# Side-chain preferences of a minibinder against an LprI-like domain

The binder covered a surface of helices and adjoining loops, where exposed hydrophobic side chains lay among charged groups and accessible backbone atoms. The target was a lysozyme inhibitor LprI-like N-terminal domain-containing protein from Pseudomonadota, and the 65-residue minibinder faced it with two helices.

Target sequence: MLKFTMACTVLALLAASAHASSDMCYERAQTQAQLNECAAIALKGADDELNALYKQMQGRLQGDSMTRGLLLDAERKWLAFRDAECRFASIRSVDGSLHAMQVNDCLTDMTRTRVIELQNHLACGRGGEQTASQCALPRAKR

Starting binder sequence: LEEVKKIRVKLSKEAFKKAMLINKNAGKNPELVKKLQKEVAEIWEILLVLNKYVSKEEAKQKARQ

Computed backbone of the complex, before any changes:
Amino acid sequence: MLKFTMACTVLALLAASAHASSDMCYERAQTQAQLNECAAIALKGADDELNALYKQMQGRLQGDSMTRGLLLDAERKWLAFRDAECRFASIRSVDGSLHAMQVNDCLTDMTRTRVIELQNHLACGRGGEQTASQCALPRAKR
Amino acid sequence: LEEVKKIRVKLSKEAFKKAMLINKNAGKNPELVKKLQKEVAEIWEILLVLNKYVSKEEAKQKARQ
């Protein structure tokens, strides 16, 4: 009971803190090099959030090695796709100092979308409308 | 050259602010998202032009060293 509440609170605080940190970085920046650093900070925040959710999903699948393998395979293929897409999408800036920012902005945007998809898996069935056969993850234990 | 670099910074900040608003409003306000996406695309077209100019001018200055 209390442990589930604390876990949800901690996750929300980490996400809000990461967004506030990157916003302040962009607000203070005065050079393109500083903006490129801000974009790297934003990506790290998005990556940290994604990794935290992935670990929660793996924890829900403890004892289900087949489904954990499917989750790992999906995540690896998604990461490879993300990196390839952003390299392609950012090609027009490849010859300048904007390139690092454009790539990292693209990676951050795709990662935040993926975070939402993982959150949906974790929340599946909580409204009572979905059965176990409709969710990839079992409901949170205990 | 330095004036163009300053304009590039200002436009990059504007594009970032609009991108954050797009993310915040995803799935909630589709007309605002569509407007912001168009504005971000217009800013990036300008940024790419400025980026090429700055890269070319910086290369000229290095060649003189």

All structures and outcomes were computed from models of the interface, and none was measured. Every mutation was in the binder, and each variant was compared with the parent sequence, meaning the best design up to that point.

## 1. Trp44Met

The affinity of the Trp44Met variant was estimated to be lower than that of the parent sequence. Trp44, on helix 2, had rested against target Leu98, Met101 and Gln102, whereas the variant could not be placed reliably. A flexible methionine probably could not replace the broad indole surface, and tryptophan was retained.

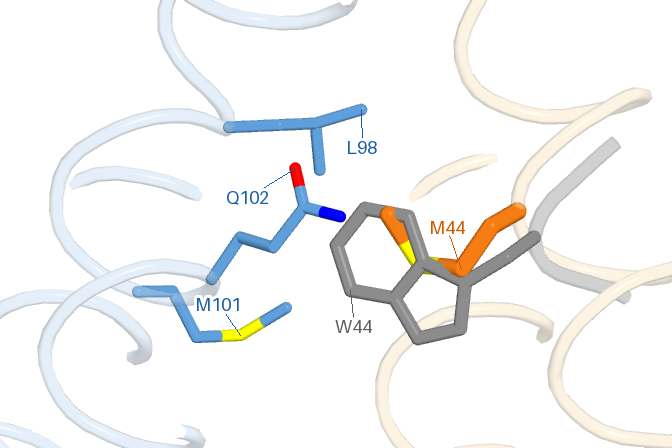
Trp44Met beside target Leu98, Met101 and Gln102, with the old side chain gray, the new one orange and target residues blue. The close-ups each come from a single predicted structure, whose polar contacts are dashed; only those that persist from model to model count as bonds in the text.

## 2. Phe16Met

With Phe16Met, the target was predicted to be held more tightly. Phe16, on helix 1, had contacted target Tyr26; methionine kept that contact and also reached target Met101 and Asp105. Its flexible chain may have fitted this surface better than the rigid phenyl ring, although binder Arg8 lost contact with target Leu98. The mutation was carried forward.

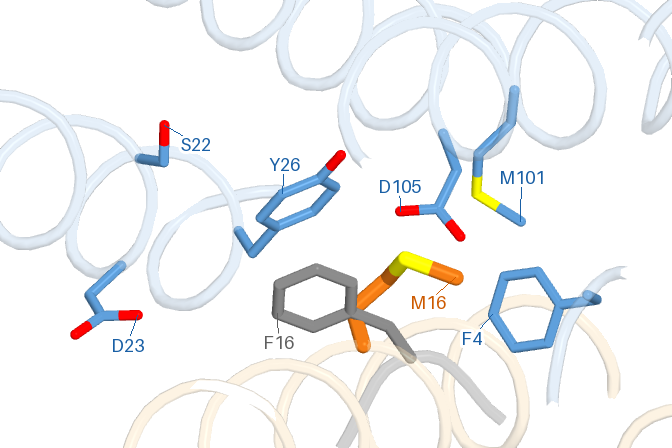
Phe16Met with nearby target residues, including Tyr26, Met101 and Asp105.

## 3. Lys13Leu and Ile22Ser

The variant combining Lys13Leu and Ile22Ser behaved in the models as a severely compromised binder. No dependable binding arrangement emerged. On helix 1, Lys13 had hydrogen-bonded to the backbone of target Glu27 and Ala29, which a leucine side chain cannot do. Binder Ile22 had no consistent target contact but may have supported the fold. This comparison could not separate the two effects, and neither mutation was kept.

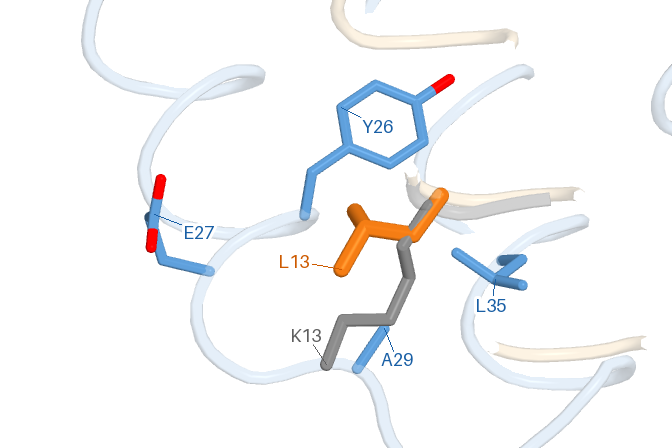
Lys13Leu near target Tyr26, Glu27, Ala29 and Leu35.

## 4. Leu47Val

Leu47Val seemed to diminish predicted affinity greatly. Leu47, on helix 2, had only grazed target Leu98, so direct contacts did not explain why the variant lacked a well-defined position on the target. Valine is shorter and less favorable in helices, and may have disturbed the binder's own structure. Leucine stayed.

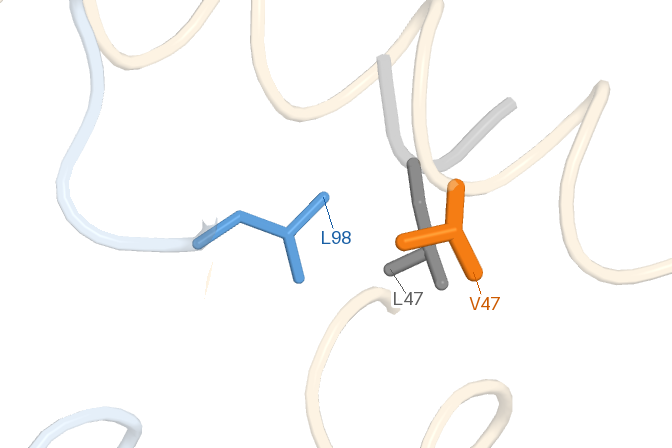
Leu47Val next to target Leu98.

## 5. Arg8Asn and Lys17Val

The variant carrying Arg8Asn and Lys17Val was computed to bind less tightly than the parent sequence. On helix 1, Arg8 had lain against target Gln32 and hydrogen-bonded to target Ser97, whereas the shorter asparagine made no lasting contact. Valine reduced the salt bridge between Lys17 and target Glu27 to a marginal touch. Binder Asn51 also lost hydrogen bonds to the backbone of target Ser93 and Leu98. Either mutation could have been responsible, and both were dropped.

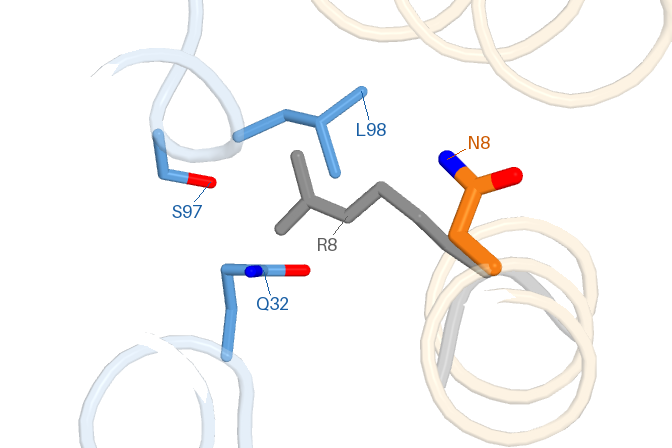
Arg8Asn with target Gln32, Ser97 and Leu98.

## 6. Arg8Tyr

In the presence of Arg8Tyr, modelled binding appeared sharply diminished. The complex was too uncertain to show what replaced the contacts of Arg8 with target Gln32 and Ser97. A stiff aromatic ring plausibly suited this polar site less well than a long, flexible hydrogen-bond donor. The parent sequence was unchanged.

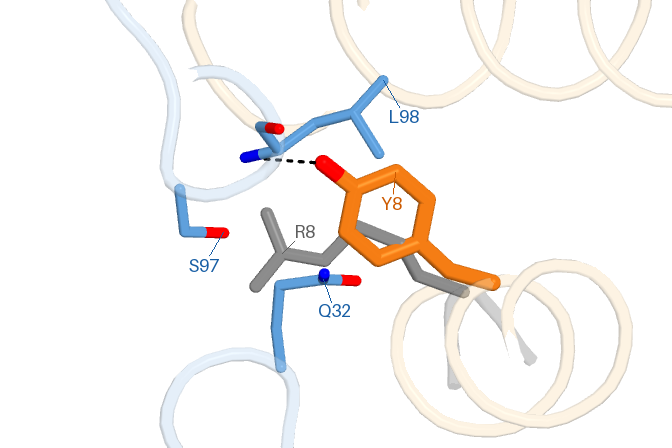
Arg8Tyr beside target Gln32, Ser97 and Leu98.

## 7. Arg8Ile

The estimated affinity of the Arg8Ile variant fell below that of the parent sequence. Isoleucine merely brushed target Gln32 and Leu98 and offered no hydrogen bond to target Ser97. Binder Asn51 again lost its bonds to the backbone of target Ser93 and Leu98. Together, the replacements at position 8 suggested that both reach and polarity mattered, and arginine was kept.

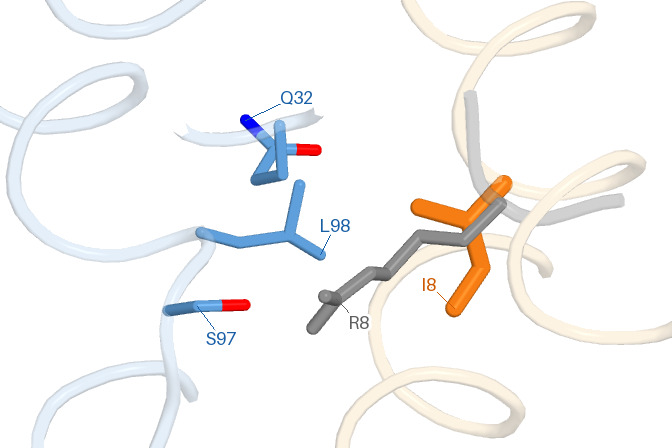
Arg8Ile near target Gln32, Ser97 and Leu98.

## 8. Ser55Asp

Adopting Ser55Asp was predicted to loosen the hold on the target considerably. Ser55, on helix 2, had hydrogen-bonded to the backbone of target Asp95, and the variant had no trustworthy placement. In this parent sequence, the target loop may have been poorly positioned to accept a carboxylate in place of a hydroxyl. The variant was set aside.

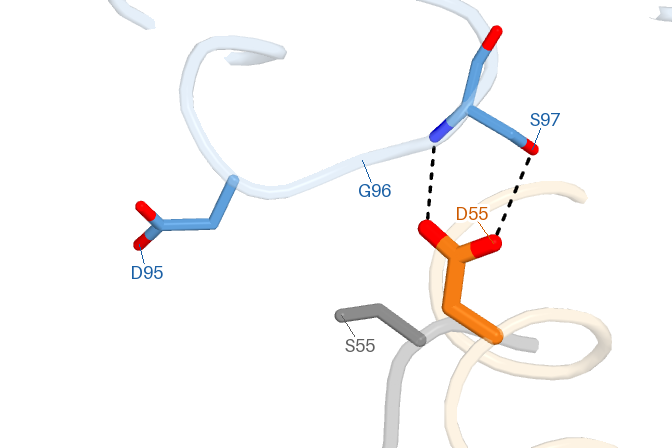
Ser55Asp alongside target Asp95, Gly96 and Ser97.

## 9. Lys13Leu

On its own, Lys13Leu was modelled as a weaker binder than the parent sequence. Leucine settled against target Tyr26 and Leu35 but gave up the bonds to the backbone of target Glu27 and Ala29. Binder Ser12 gained a hydrogen bond to target Gln32 and binder Asn23 a contact with target Arg112, while binder Asn51 lost its bond to target Ser93. The gains apparently did not cover the losses, and lysine remained. The steeper decline of variant 3 implied that Ile22Ser had added harm there.

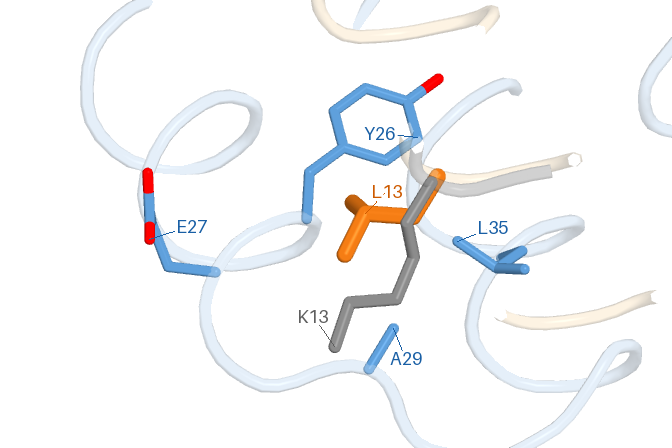
Lys13Leu among target Tyr26, Glu27, Ala29 and Leu35.

## 10. Met20Phe and Trp44Lys

Together, Met20Phe and Trp44Lys seemed to reduce computed affinity. Met20, on helix 1, had contacted target Asp23, and Trp44 had covered target Leu98, Met101 and Gln102. Neither replacement engaged the target consistently. A charged lysine was probably a poor match for the largely hydrophobic patch, although its share of the loss was not isolated. Both mutations were discarded.

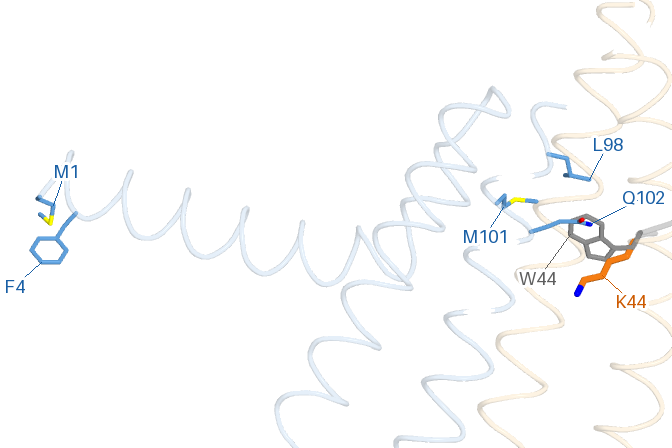
Trp44Lys with target residues including Leu98, Met101 and Gln102.

## 11. Asn23Tyr

The Asn23Tyr variant was predicted to bind far more tightly than the parent sequence. Asn23, on helix 1, had only skimmed target Asp109 and Arg112. Tyrosine lay against target Arg112 and Ile116 and hydrogen-bonded to target Glu49, suggesting that its ring filled unused space while its hydroxyl reached a new partner.

Elsewhere, binder Arg8 gained a hydrogen bond to target Gln32, binder Ser12 met target Leu35, and binder Met20 moved from target Asp23 to Arg112. The salt bridge from binder Glu45 to target Arg92 was lost, as was the bond from binder Asn51 to target Ser93. Asn23Tyr joined Phe16Met in the parent sequence.

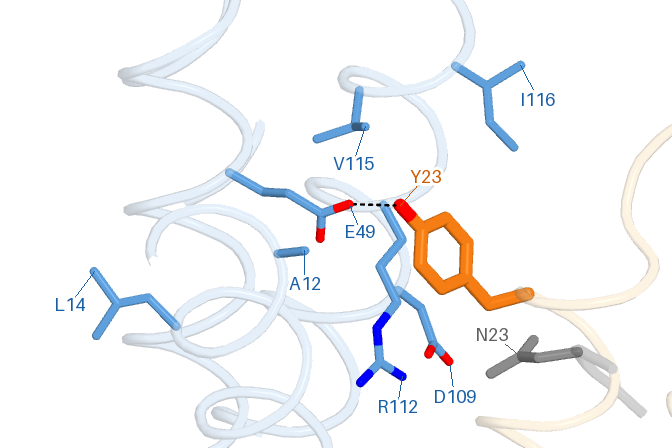
Asn23Tyr with target residues including Glu49, Asp109, Arg112 and Ile116.

## 12. Lys13Met

With Lys13Met present, predicted binding appeared reduced. Methionine contacted target Tyr26 and Glu27 but lacked lysine's hydrogen bonds to the backbone of target Glu27 and Ala29. As with leucine, hydrophobic contact seemed an inadequate substitute for the terminal amino group, and lysine was retained.

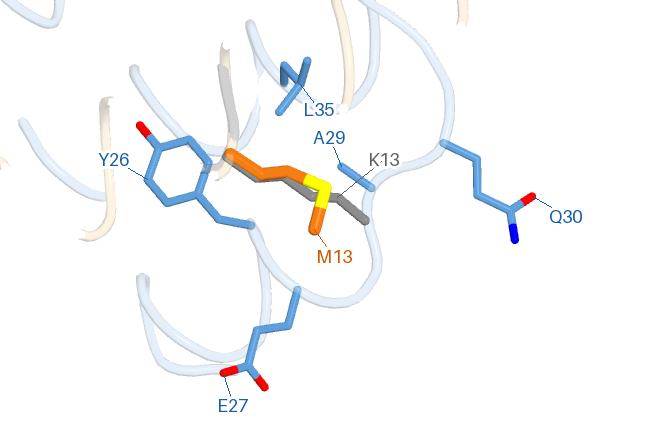
Lys13Met near target Tyr26, Glu27, Ala29, Gln30 and Leu35.

## 13. Ala19Ser

The affinity of the Ala19Ser variant was estimated to be below that of the parent sequence. Ala19, on helix 1, had lightly touched target Asp105, Asp109 and Arg112, and serine grazed only the aspartates. This small difference explained little; serine's lower helix propensity may have contributed. Alanine was kept.

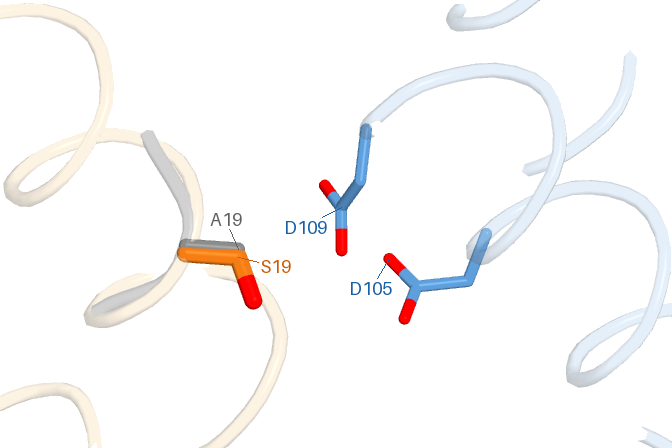
Ala19Ser beside target Asp105 and Asp109.

## 14. Val9Leu and Tyr23Glu

With Val9Leu and Tyr23Glu, the target was expected to be held much more weakly. Val9, on helix 1, had contacted target Gln30, Thr31 and Leu35, but the variant yielded no reliable complex. Glutamate removed the ring that met target Arg112 and Ile116 and may have been repelled by target Glu49. A penalty from the larger leucine could not be excluded, and neither mutation was adopted.

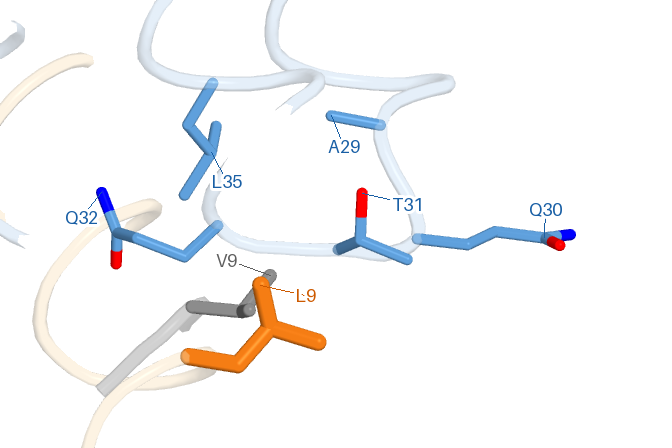
Val9Leu with target Ala29, Gln30, Thr31, Gln32 and Leu35.

## 15. Val9Ile and Met20Gln

The variant with Val9Ile and Met20Gln behaved as a poorer binder in the predictions. Isoleucine kept contact with target Thr31 and Leu35 and exchanged target Gln30 for Gln32. Glutamine left target Arg112 to contact target Asp23 and hydrogen-bond to target Ser22, while binder Tyr23 lost contact with target Ile116. That lost packing may have outweighed the new bond, but neither mutation could be blamed individually. Both were dropped.

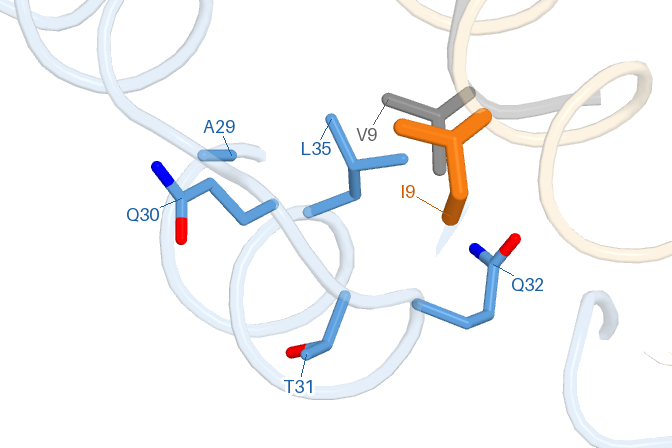
Val9Ile with target Ala29, Gln30, Thr31, Gln32 and Leu35.

## 16. Asn51Tyr

Asn51Tyr seemed to lower modelled affinity substantially. Asn51, on helix 2, had nestled against target Gly96 and Leu98 and hydrogen-bonded to the backbone of target Ser97 and Leu98. Tyrosine contacted target Gln32 and Leu98 without those bonds, and binder Arg8 lost its hold on target Gln32 and Ser97, possibly through crowding. A restored salt bridge from binder Glu45 to target Arg92 and a contact from binder Leu48 to target Leu98 apparently did not compensate. Asparagine stayed.

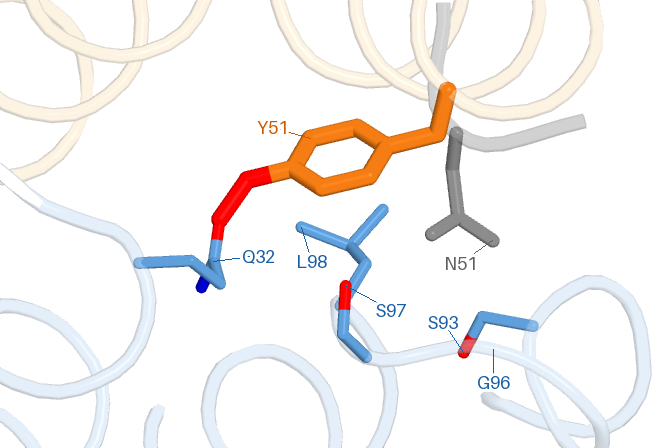
Asn51Tyr among target Gln32, Ser93, Gly96, Ser97 and Leu98.

## 17. Met16Tyr and Ser55Asp

The variant combining Met16Tyr and Ser55Asp was computed to bind more tightly than the parent sequence. Met16 had contacted target Tyr26 and Asp105. Tyrosine lay against target Ser22, Asp23 and Tyr26 and hydrogen-bonded to the first two, including the Asp23 backbone, bringing a hydroxyl that the original phenylalanine lacked. Asp55 exchanged serine's bond to target Asp95 for bonds to the side chain and backbone of target Ser97.

Binder Asn51 also gained a bond to target Ser97, while binder Arg8 lost its own. Binder Glu45 regained its salt bridge to target Arg92 and binder Leu48 reached target Leu98, but binder Val9 and Asn51 parted from target Thr31 and Gly96, respectively. Ser55Asp alone had fared badly in an earlier parent sequence, so its effect either depended on context or was outweighed here. Both mutations were carried forward, with neither credited separately.

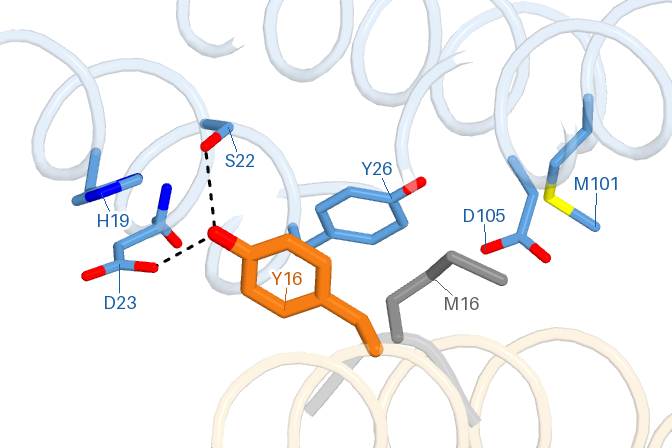
Met16Tyr with target residues including Ser22, Asp23, Tyr26 and Asp105.

## The final design and the target's preferences

Variant 17 ranked best overall and was predicted to bind far better than the starting design, with a confidently modelled interface. Its net mutations were Phe16Tyr, Asn23Tyr and Ser55Asp.

Final binder sequence: LEEVKKIRVKLSKEAYKKAMLIYKNAGKNPELVKKLQKEVAEIWEILLVLNKYVDKEEAKQKARQ

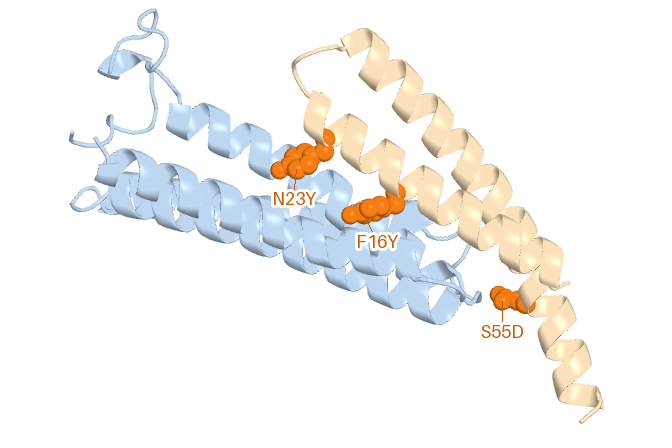
The final complex, with the target pale blue, the binder pale orange and side chains that differ from the start shown as orange spheres.

On binder helix 1, the predictions favored side chains that combined packing with hydrogen bonding. The clearest case was tyrosine at position 23, which reached target Glu49, Arg112 and Ile116. Long, basic donors were preferred at position 8, near target Gln32, and at position 13, beside the backbone of target Glu27 and Ala29. At position 16, methionine surpassed phenylalanine, and tyrosine did better still when accompanied by Asp55.

On helix 2, the predictions favored a broad aromatic at position 44, over target Leu98, Met101 and Gln102, and a compact amide at position 51, against the target loop around Ser97. Binder Glu45 and Leu48 supplied a salt bridge and packing at target Arg92, while aspartate at position 55 ranked well only alongside both tyrosines. The models disfavored exchanging the hydrogen-bonding side chains at binder positions 8, 13 and 51 for hydrophobic or aromatic ones. They also argued against treating binder Ala19, Ile22 and Leu47 as free to change merely because they made little or no contact with the target.